Q: The target is the GTA-2-like protein from Hexamitinae, possibly just one domain of it: MCEAIYIPQKLYYRRGSMHTVAGEVNFQKAAILSNNRDLDISQQVAAEFHQGRCYPMLVNDSVSDEALQIINNAIKNCDTLVVVGDYKLQNFVAQAVADLPEQKQIVVVPVDAKPIHLMTGYYKAADGAIRHSLNIIPEYVILDSGLTDRISKDDVALVQKVVSQESETVMIAFTKEAQRISKELIAGYGTIDMPVWKERATNVVGITMLGQPCGKHVIAVLGL

The starting design is an 83-residue minibinder: FEGYEEISFEELSEETRREVRELIERIERVLRRFYGPSARLKSLRIFVASDKIAILELVFIFYRGEEQEQEVLAVLDSKNVRQ

Where do they meet?

A: The binder's third strand pairs with the target strand around Pro56 and Leu58. Its first helix lies against target Leu39, Asp40 and Gln43, while its N-terminus and sheet reach another target helix around Ile70. All structures and outcomes here are computed, not measured, with each effect coming from a comparison of predicted interfaces. Each variant is judged against the parent sequence, meaning the best design so far.

Q: Binder Glu71, in the third strand, rests against target Tyr55. Is Glu71→Asn predicted to weaken binding?

A: No, it is predicted to strengthen it, and the edit joins the parent sequence. Asn71 still touches Tyr55. Elsewhere, binder Ile27 gains contact with target Leu39, and binder Glu2 loses its backbone hydrogen bond to target Asn73. A shorter, neutral side chain may sit more comfortably by the aromatic ring, though the contacts don't settle it.

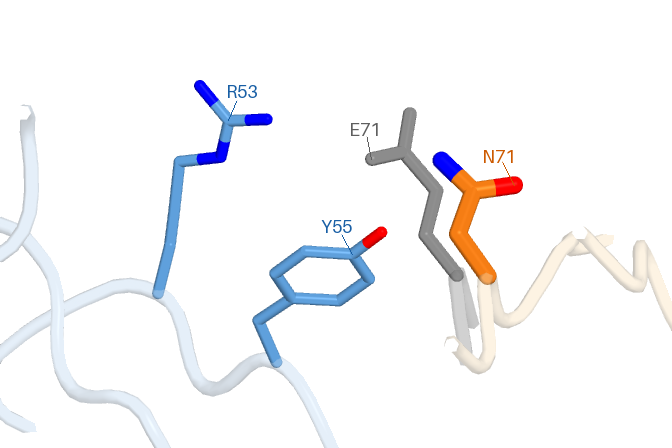
Binder Glu71→Asn near target Arg53 and Tyr55, with the old side chain gray, the new one orange and target residues blue. The close-ups each come from a single predicted structure, whose polar contacts are dashed; the discussion ignores those that don't recur across predictions.

Q: Binder Ala49, in the first strand, only grazes target Ile70. Is Ala49→Ser tolerated without loss of affinity?

A: No, predicted affinity falls sharply, so Ala stays. The variant has no reliable placement on the target. A hydroxyl may be unwelcome beside nonpolar Ile70, but that is a guess.

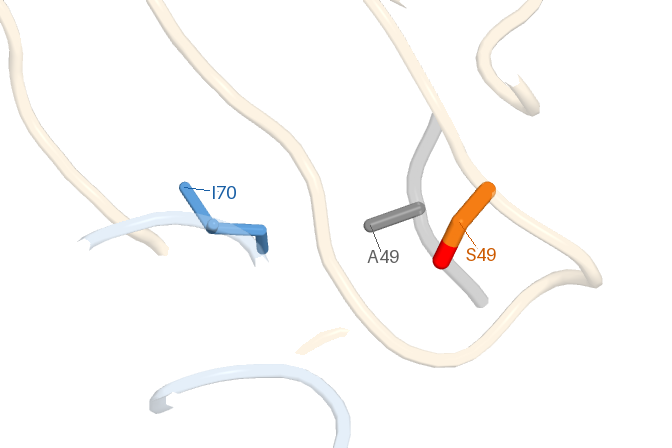
Binder Ala49→Ser, overlaid on the parent's pose, beside target Ile70.

Q: Binder Asp77, in the third strand, touches and hydrogen-bonds to target Asn60. Assume Asp77→Lys is introduced. Is binding predicted to drop?

A: Yes, steeply, and the edit is discarded. No dependable binding arrangement emerges. Lysine reverses the charge and is much longer, and either change could upset the fit against this target loop.

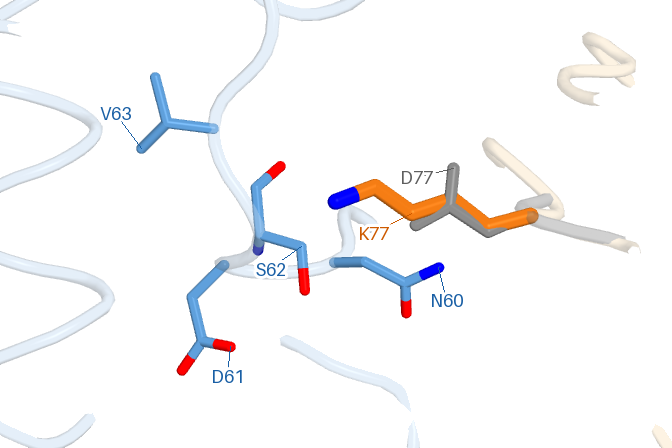
Binder Asp77→Lys, overlaid on the parent's pose, near target Asn60, Asp61 and Ser62.

Q: Binder Ser50, in the first strand, brushes target Glu66. Does Ser50→Leu weaken modelled binding?

A: Yes, greatly, so Ser remains. The prediction cannot place this binder with any certainty. A bulky, greasy side chain plausibly suits the neighborhood of a carboxylate less well than a small polar one.

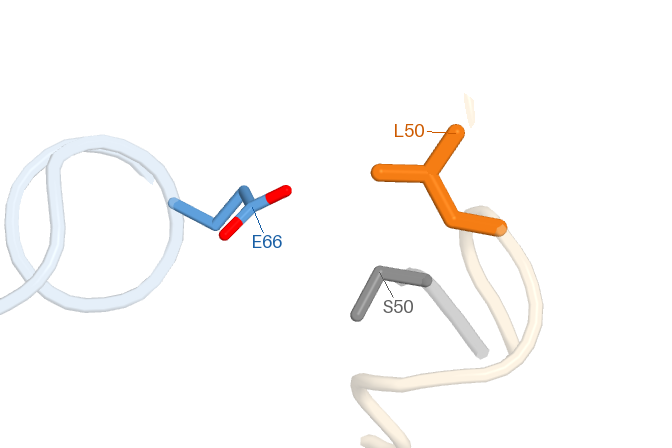
Binder Ser50→Leu, overlaid on the parent's pose, beside target Glu66.

Q: Binder Phe1, in the N-terminal loop, lies against target Ile70, Asn73 and Ala74. Is Phe1→Val tolerated?

A: No, predicted affinity is lost, and Phe is retained. Val1 makes no lasting contact with the target, and a hydrogen bond gained between binder Gln70 and target Gln43 does not compensate. Valine is probably too short to cover the patch that the ring spans.

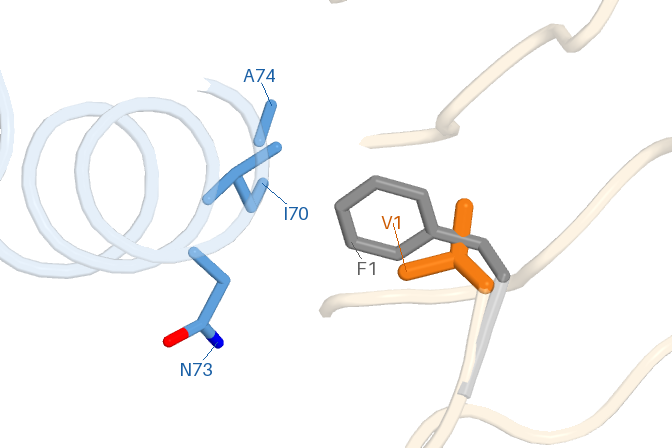
Binder Phe1→Val near target Ile70, Asn73 and Ala74.

Q: Binder Arg33, in the first helix, forms a salt bridge with target Asp40. Binder Leu73, in the third strand, touches target Tyr55 and Met57 and pairs its backbone with Pro56 and Leu58. With Arg33→Asn and Leu73→Tyr together, is binding predicted to drop?

A: Yes, by a wide margin, and neither is kept. Asn33 loses the salt bridge, while Tyr73 retains the leucine's contacts. Binder Phe1 slips off target Ile70, although binder Leu31, Ser50 and Ile53 gain contacts. The missing charge pair or the larger ring could be responsible, and this variant cannot separate them.

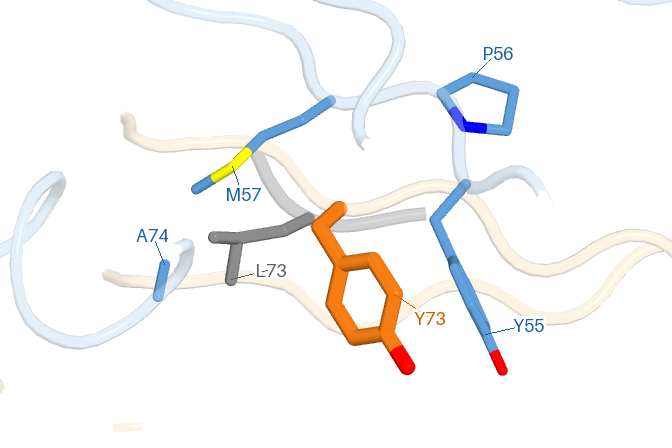
Binder Leu73→Tyr among target Tyr55, Pro56, Met57 and Ala74.

Q: Binder Arg26, in the first helix, hydrogen-bonds to target Asn36 and the Arg37 backbone, touches Leu39 and forms a salt bridge with Asp40. Binder Ala49 grazes target Ile70. Do Arg26→Asn and Ala49→Phe weaken binding?

A: Yes, severely in the prediction, so both are dropped. Asn26 only skims Asn36 and Leu39. Phe49 reaches target Glu66, Gln69 and Ile70, while binder Phe1 loses target Ala74. New hydrogen bonds from binder Gln70 and Asp77 do not rescue it. Losing arginine's polar network is a plausible cost, but the added ring may also crowd the target helix.

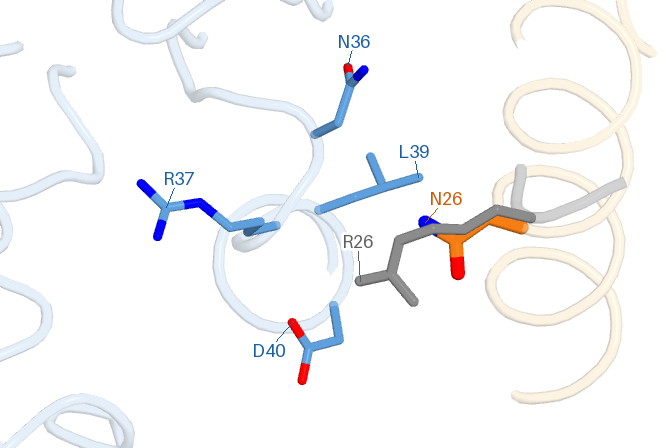
Binder Arg26→Asn near target Asn36, Arg37, Leu39 and Asp40.

Q: Binder Val48, in the first strand, has no consistent target contact, and binder Gln70, in the third, rests on target Pro56. Are Val48→Pro and Gln70→Glu tolerated together?

A: No, the expected loss of affinity is large, and both are set aside. The modelled complex is too uncertain to read. Proline lacks a backbone NH and could disrupt the binder's sheet, while glutamate brings a charge beside nonpolar Pro56. Either might be the cause.

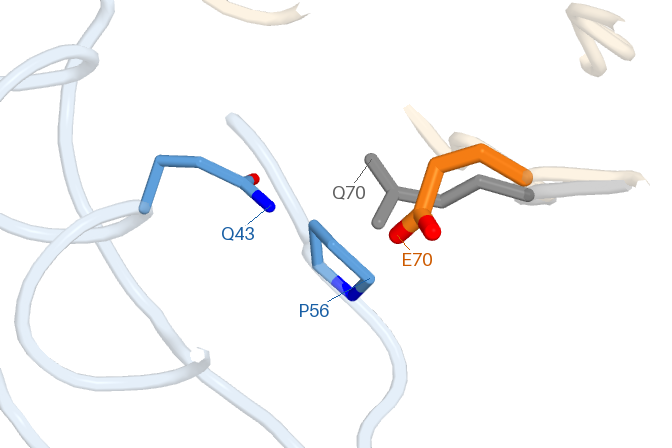
Binder Gln70→Glu, overlaid on the parent's pose, near target Gln43 and Pro56.

Q: Binder Val75, in the third strand, pairs its backbone with target Leu58 and touches target Ile70. Suppose Val75→Ile is introduced. Is binding predicted to drop?

A: No, it's predicted to rise, and the edit enters the parent sequence. Ile75 keeps both interactions and also reaches target Ile71. Isoleucine shares valine's strand-friendly branching, and its extra carbon likely fills this hydrophobic space better.

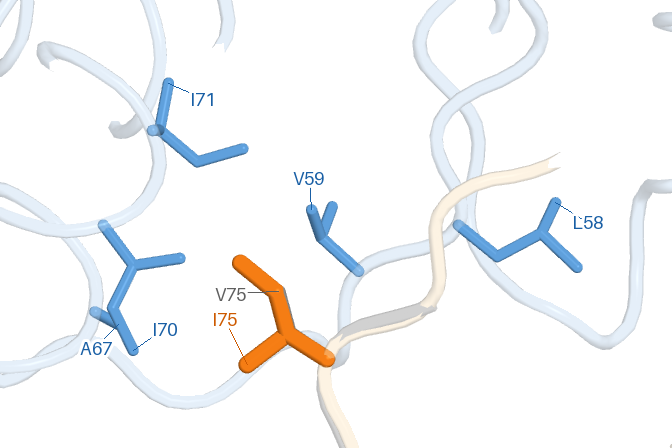
Binder Val75→Ile among target Leu58, Val59, Ile70 and Ile71.

Q: In the current parent sequence, binder Asp77 leans on target Asn60. Does Asp77→Glu weaken binding?

A: Yes, predicted binding is much weaker, so Asp stays. Glu77 still touches Asn60 and hydrogen-bonds to both it and target Ser62, so the contacts don't explain the loss. Since lysine also fares badly, length may matter here, and keeping the negative charge is not enough.

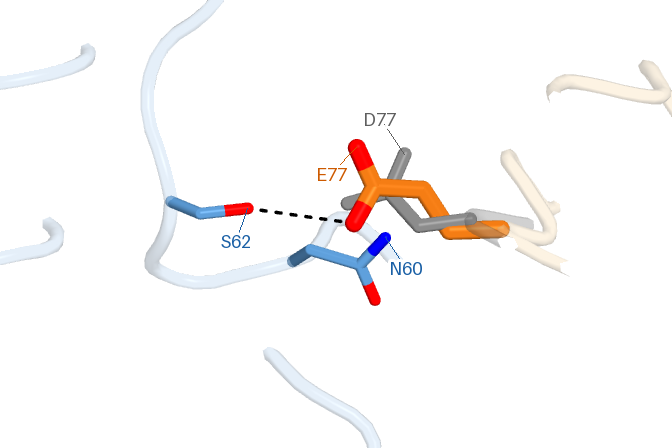
Binder Asp77→Glu beside target Asn60 and Ser62.

Q: Binder Ile53, in the second strand, touches target Glu66, and binder Asp77 touches target Asn60. Are Ile53→Phe and Asp77→His tolerated without loss of affinity?

A: No, computed affinity drops heavily, and neither is adopted. Phe53 spreads across target Glu66, Ala67 and Ile70, and His77 hydrogen-bonds to Asn60. Binder Leu23 and Ala49 gain contacts, but binder Tyr35 loses a hydrogen bond to target Gln43. The result fits a dislike of larger residues at position 77, though Phe53 may contribute.

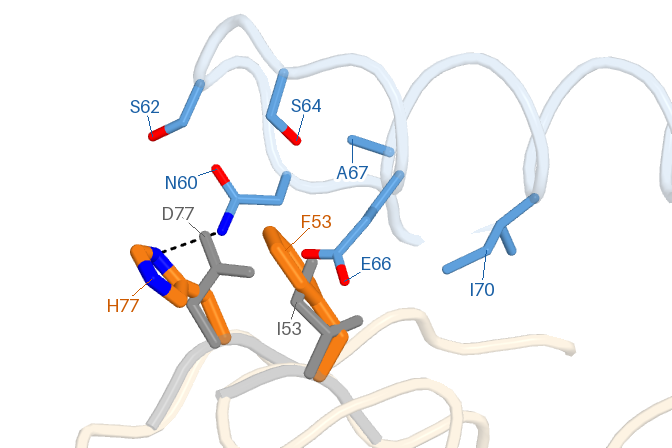
Binder Ile53→Phe and Asp77→His near target Asn60, Glu66, Ala67 and Ile70.

Q: The binder's own Leu58, in the second strand, makes no persistent target contact. Binder Val72, in the third, sits against target Pro56 and Leu58. Given Leu58→Met and Val72→Tyr, is binding predicted to drop?

A: No, it is predicted to improve, and both are carried forward. Tyr72 keeps the valine's contacts, extends to target Leu39 and hydrogen-bonds to target Gln43. Met58 still has no regular target partner. Binder Leu23, Leu31 and Ala49 also settle against target Leu58, Gln43 and Ile70, respectively. A ring with a polar tip seems well matched to this mixed surface, but neither edit is tested alone, so the credit belongs to the pair.

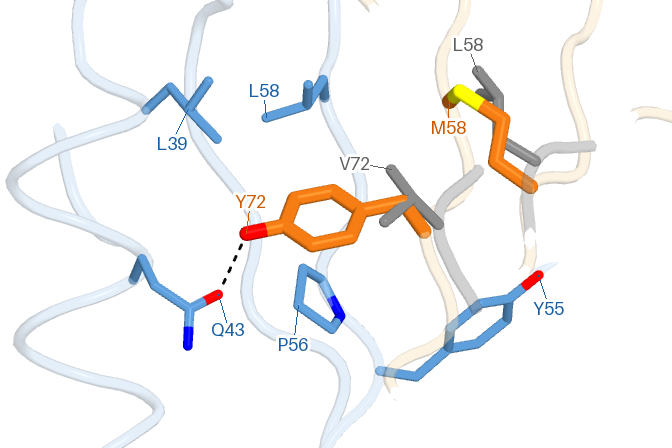
Binder Val72→Tyr and Leu58→Met, with target Leu39, Gln43, Pro56 and Leu58.

Q: Binder Ile75 now touches target Val59, Ile70 and Ile71 and pairs its backbone with target Leu58. Does Ile75→Pro weaken binding?

A: Yes, the prediction says it does, so Ile is kept. Pro75 makes only glancing contact with target Leu58 and Asn60. Binder Tyr72 loses target Leu58, though binder Leu73 picks up target Ala74. Proline cannot donate a backbone hydrogen bond and has little reach, which probably costs both strand pairing and hydrophobic contact.

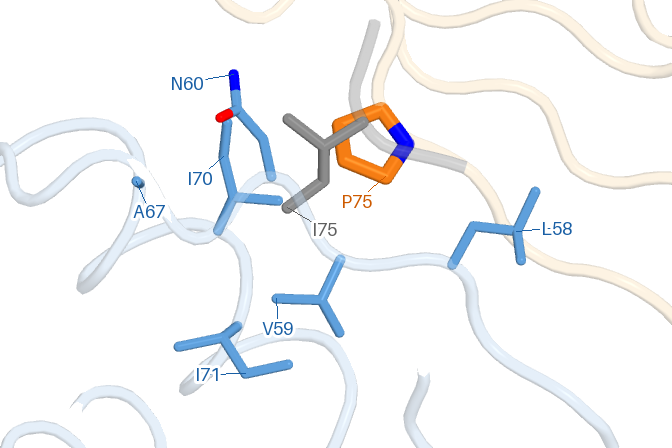
Binder Ile75→Pro near target Leu58, Val59, Asn60, Ile70 and Ile71.

Q: In this parent sequence, binder Arg33 only brushes target Asp40. Is Arg33→His tolerated?

A: Yes, with predicted affinity about unchanged, and the parent sequence stays as it is. His33 has no sustained target contact, so arginine seems to add little by now. That casts some suspicion on Leu73→Tyr in the earlier pair, but the salt bridge is intact in that parent, so the comparison is imperfect.

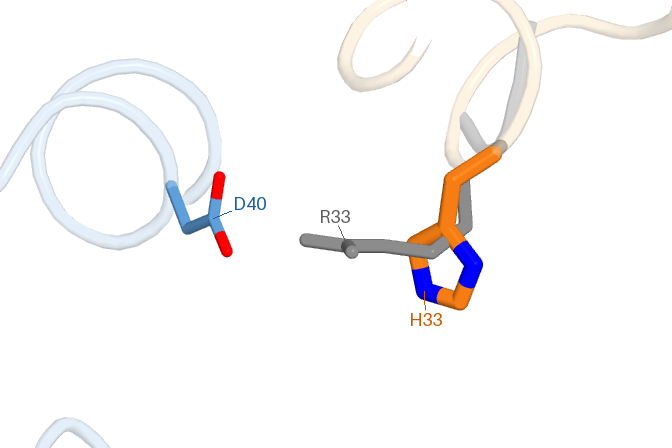
Binder Arg33→His near target Asp40.

Q: Binder Leu23, in the first helix, touches target Leu58. Assume Leu23→Ile is introduced. Is binding predicted to drop?

A: No, it's predicted to stay level, and Leu is retained. Ile23 makes the same contact, suggesting that either hydrophobic shape serves.

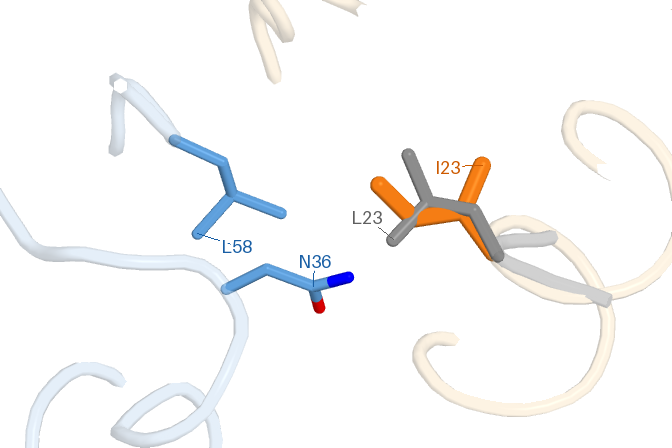
Binder Leu23→Ile near target Asn36 and Leu58.

Q: Which design is best overall?

A: The one carrying Leu58→Met, Glu71→Asn, Val72→Tyr and Val75→Ile. Its interface is confidently modelled, and it is predicted to bind far better than the start. Its sequence is: FEGYEEISFEELSEETRREVRELIERIERVLRRFYGPSARLKSLRIFVASDKIAILEMVFIFYRGEEQEQNYLAILDSKNVRQ

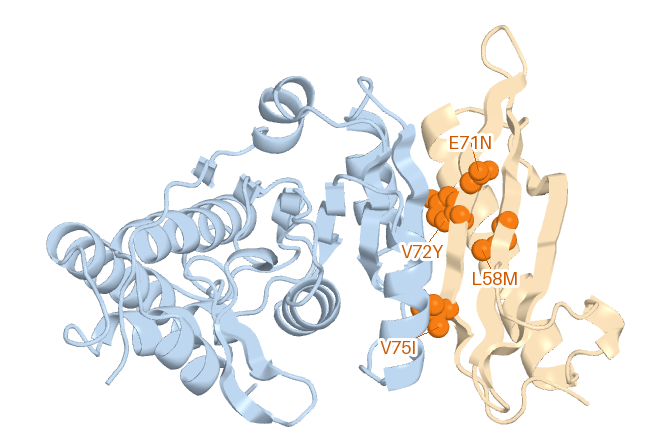
The final complex, with the target pale blue, the binder pale orange and side chains that differ from the start as orange spheres.

Q: What does this target want from a binder?

A: The predictions favor an unbroken edge strand, with the backbone of binder positions 73 and 75 paired to target Pro56 and Leu58. Along that strand they favor neutral Asn71 by target Tyr55, Tyr72 (tested only with Met58) reaching target Leu39 and Gln43, hydrophobic Ile75 against target Ile70 and Ile71, and short Asp77 at target Asn60.

Around it, they favor a large ring at binder position 1 over target Ile70 and Ala74, and the small Ala49 and Ser50. The binder's first helix covers target Leu39 and Gln43, largely through Ile27, Val30, Leu31, Phe34 and Tyr35. Binder Arg26 looks worth keeping, though it is never changed alone, while position 23 accepts Leu or Ile and position 33 accepts Arg or His.

They disfavor proline in the pairing strand, shrinking Phe1, a hydroxyl at position 49, a bulky hydrophobe at 50 and larger residues at 77. Extra contacts alone are a poor guide, since several variants gain them and are still predicted to bind much more weakly.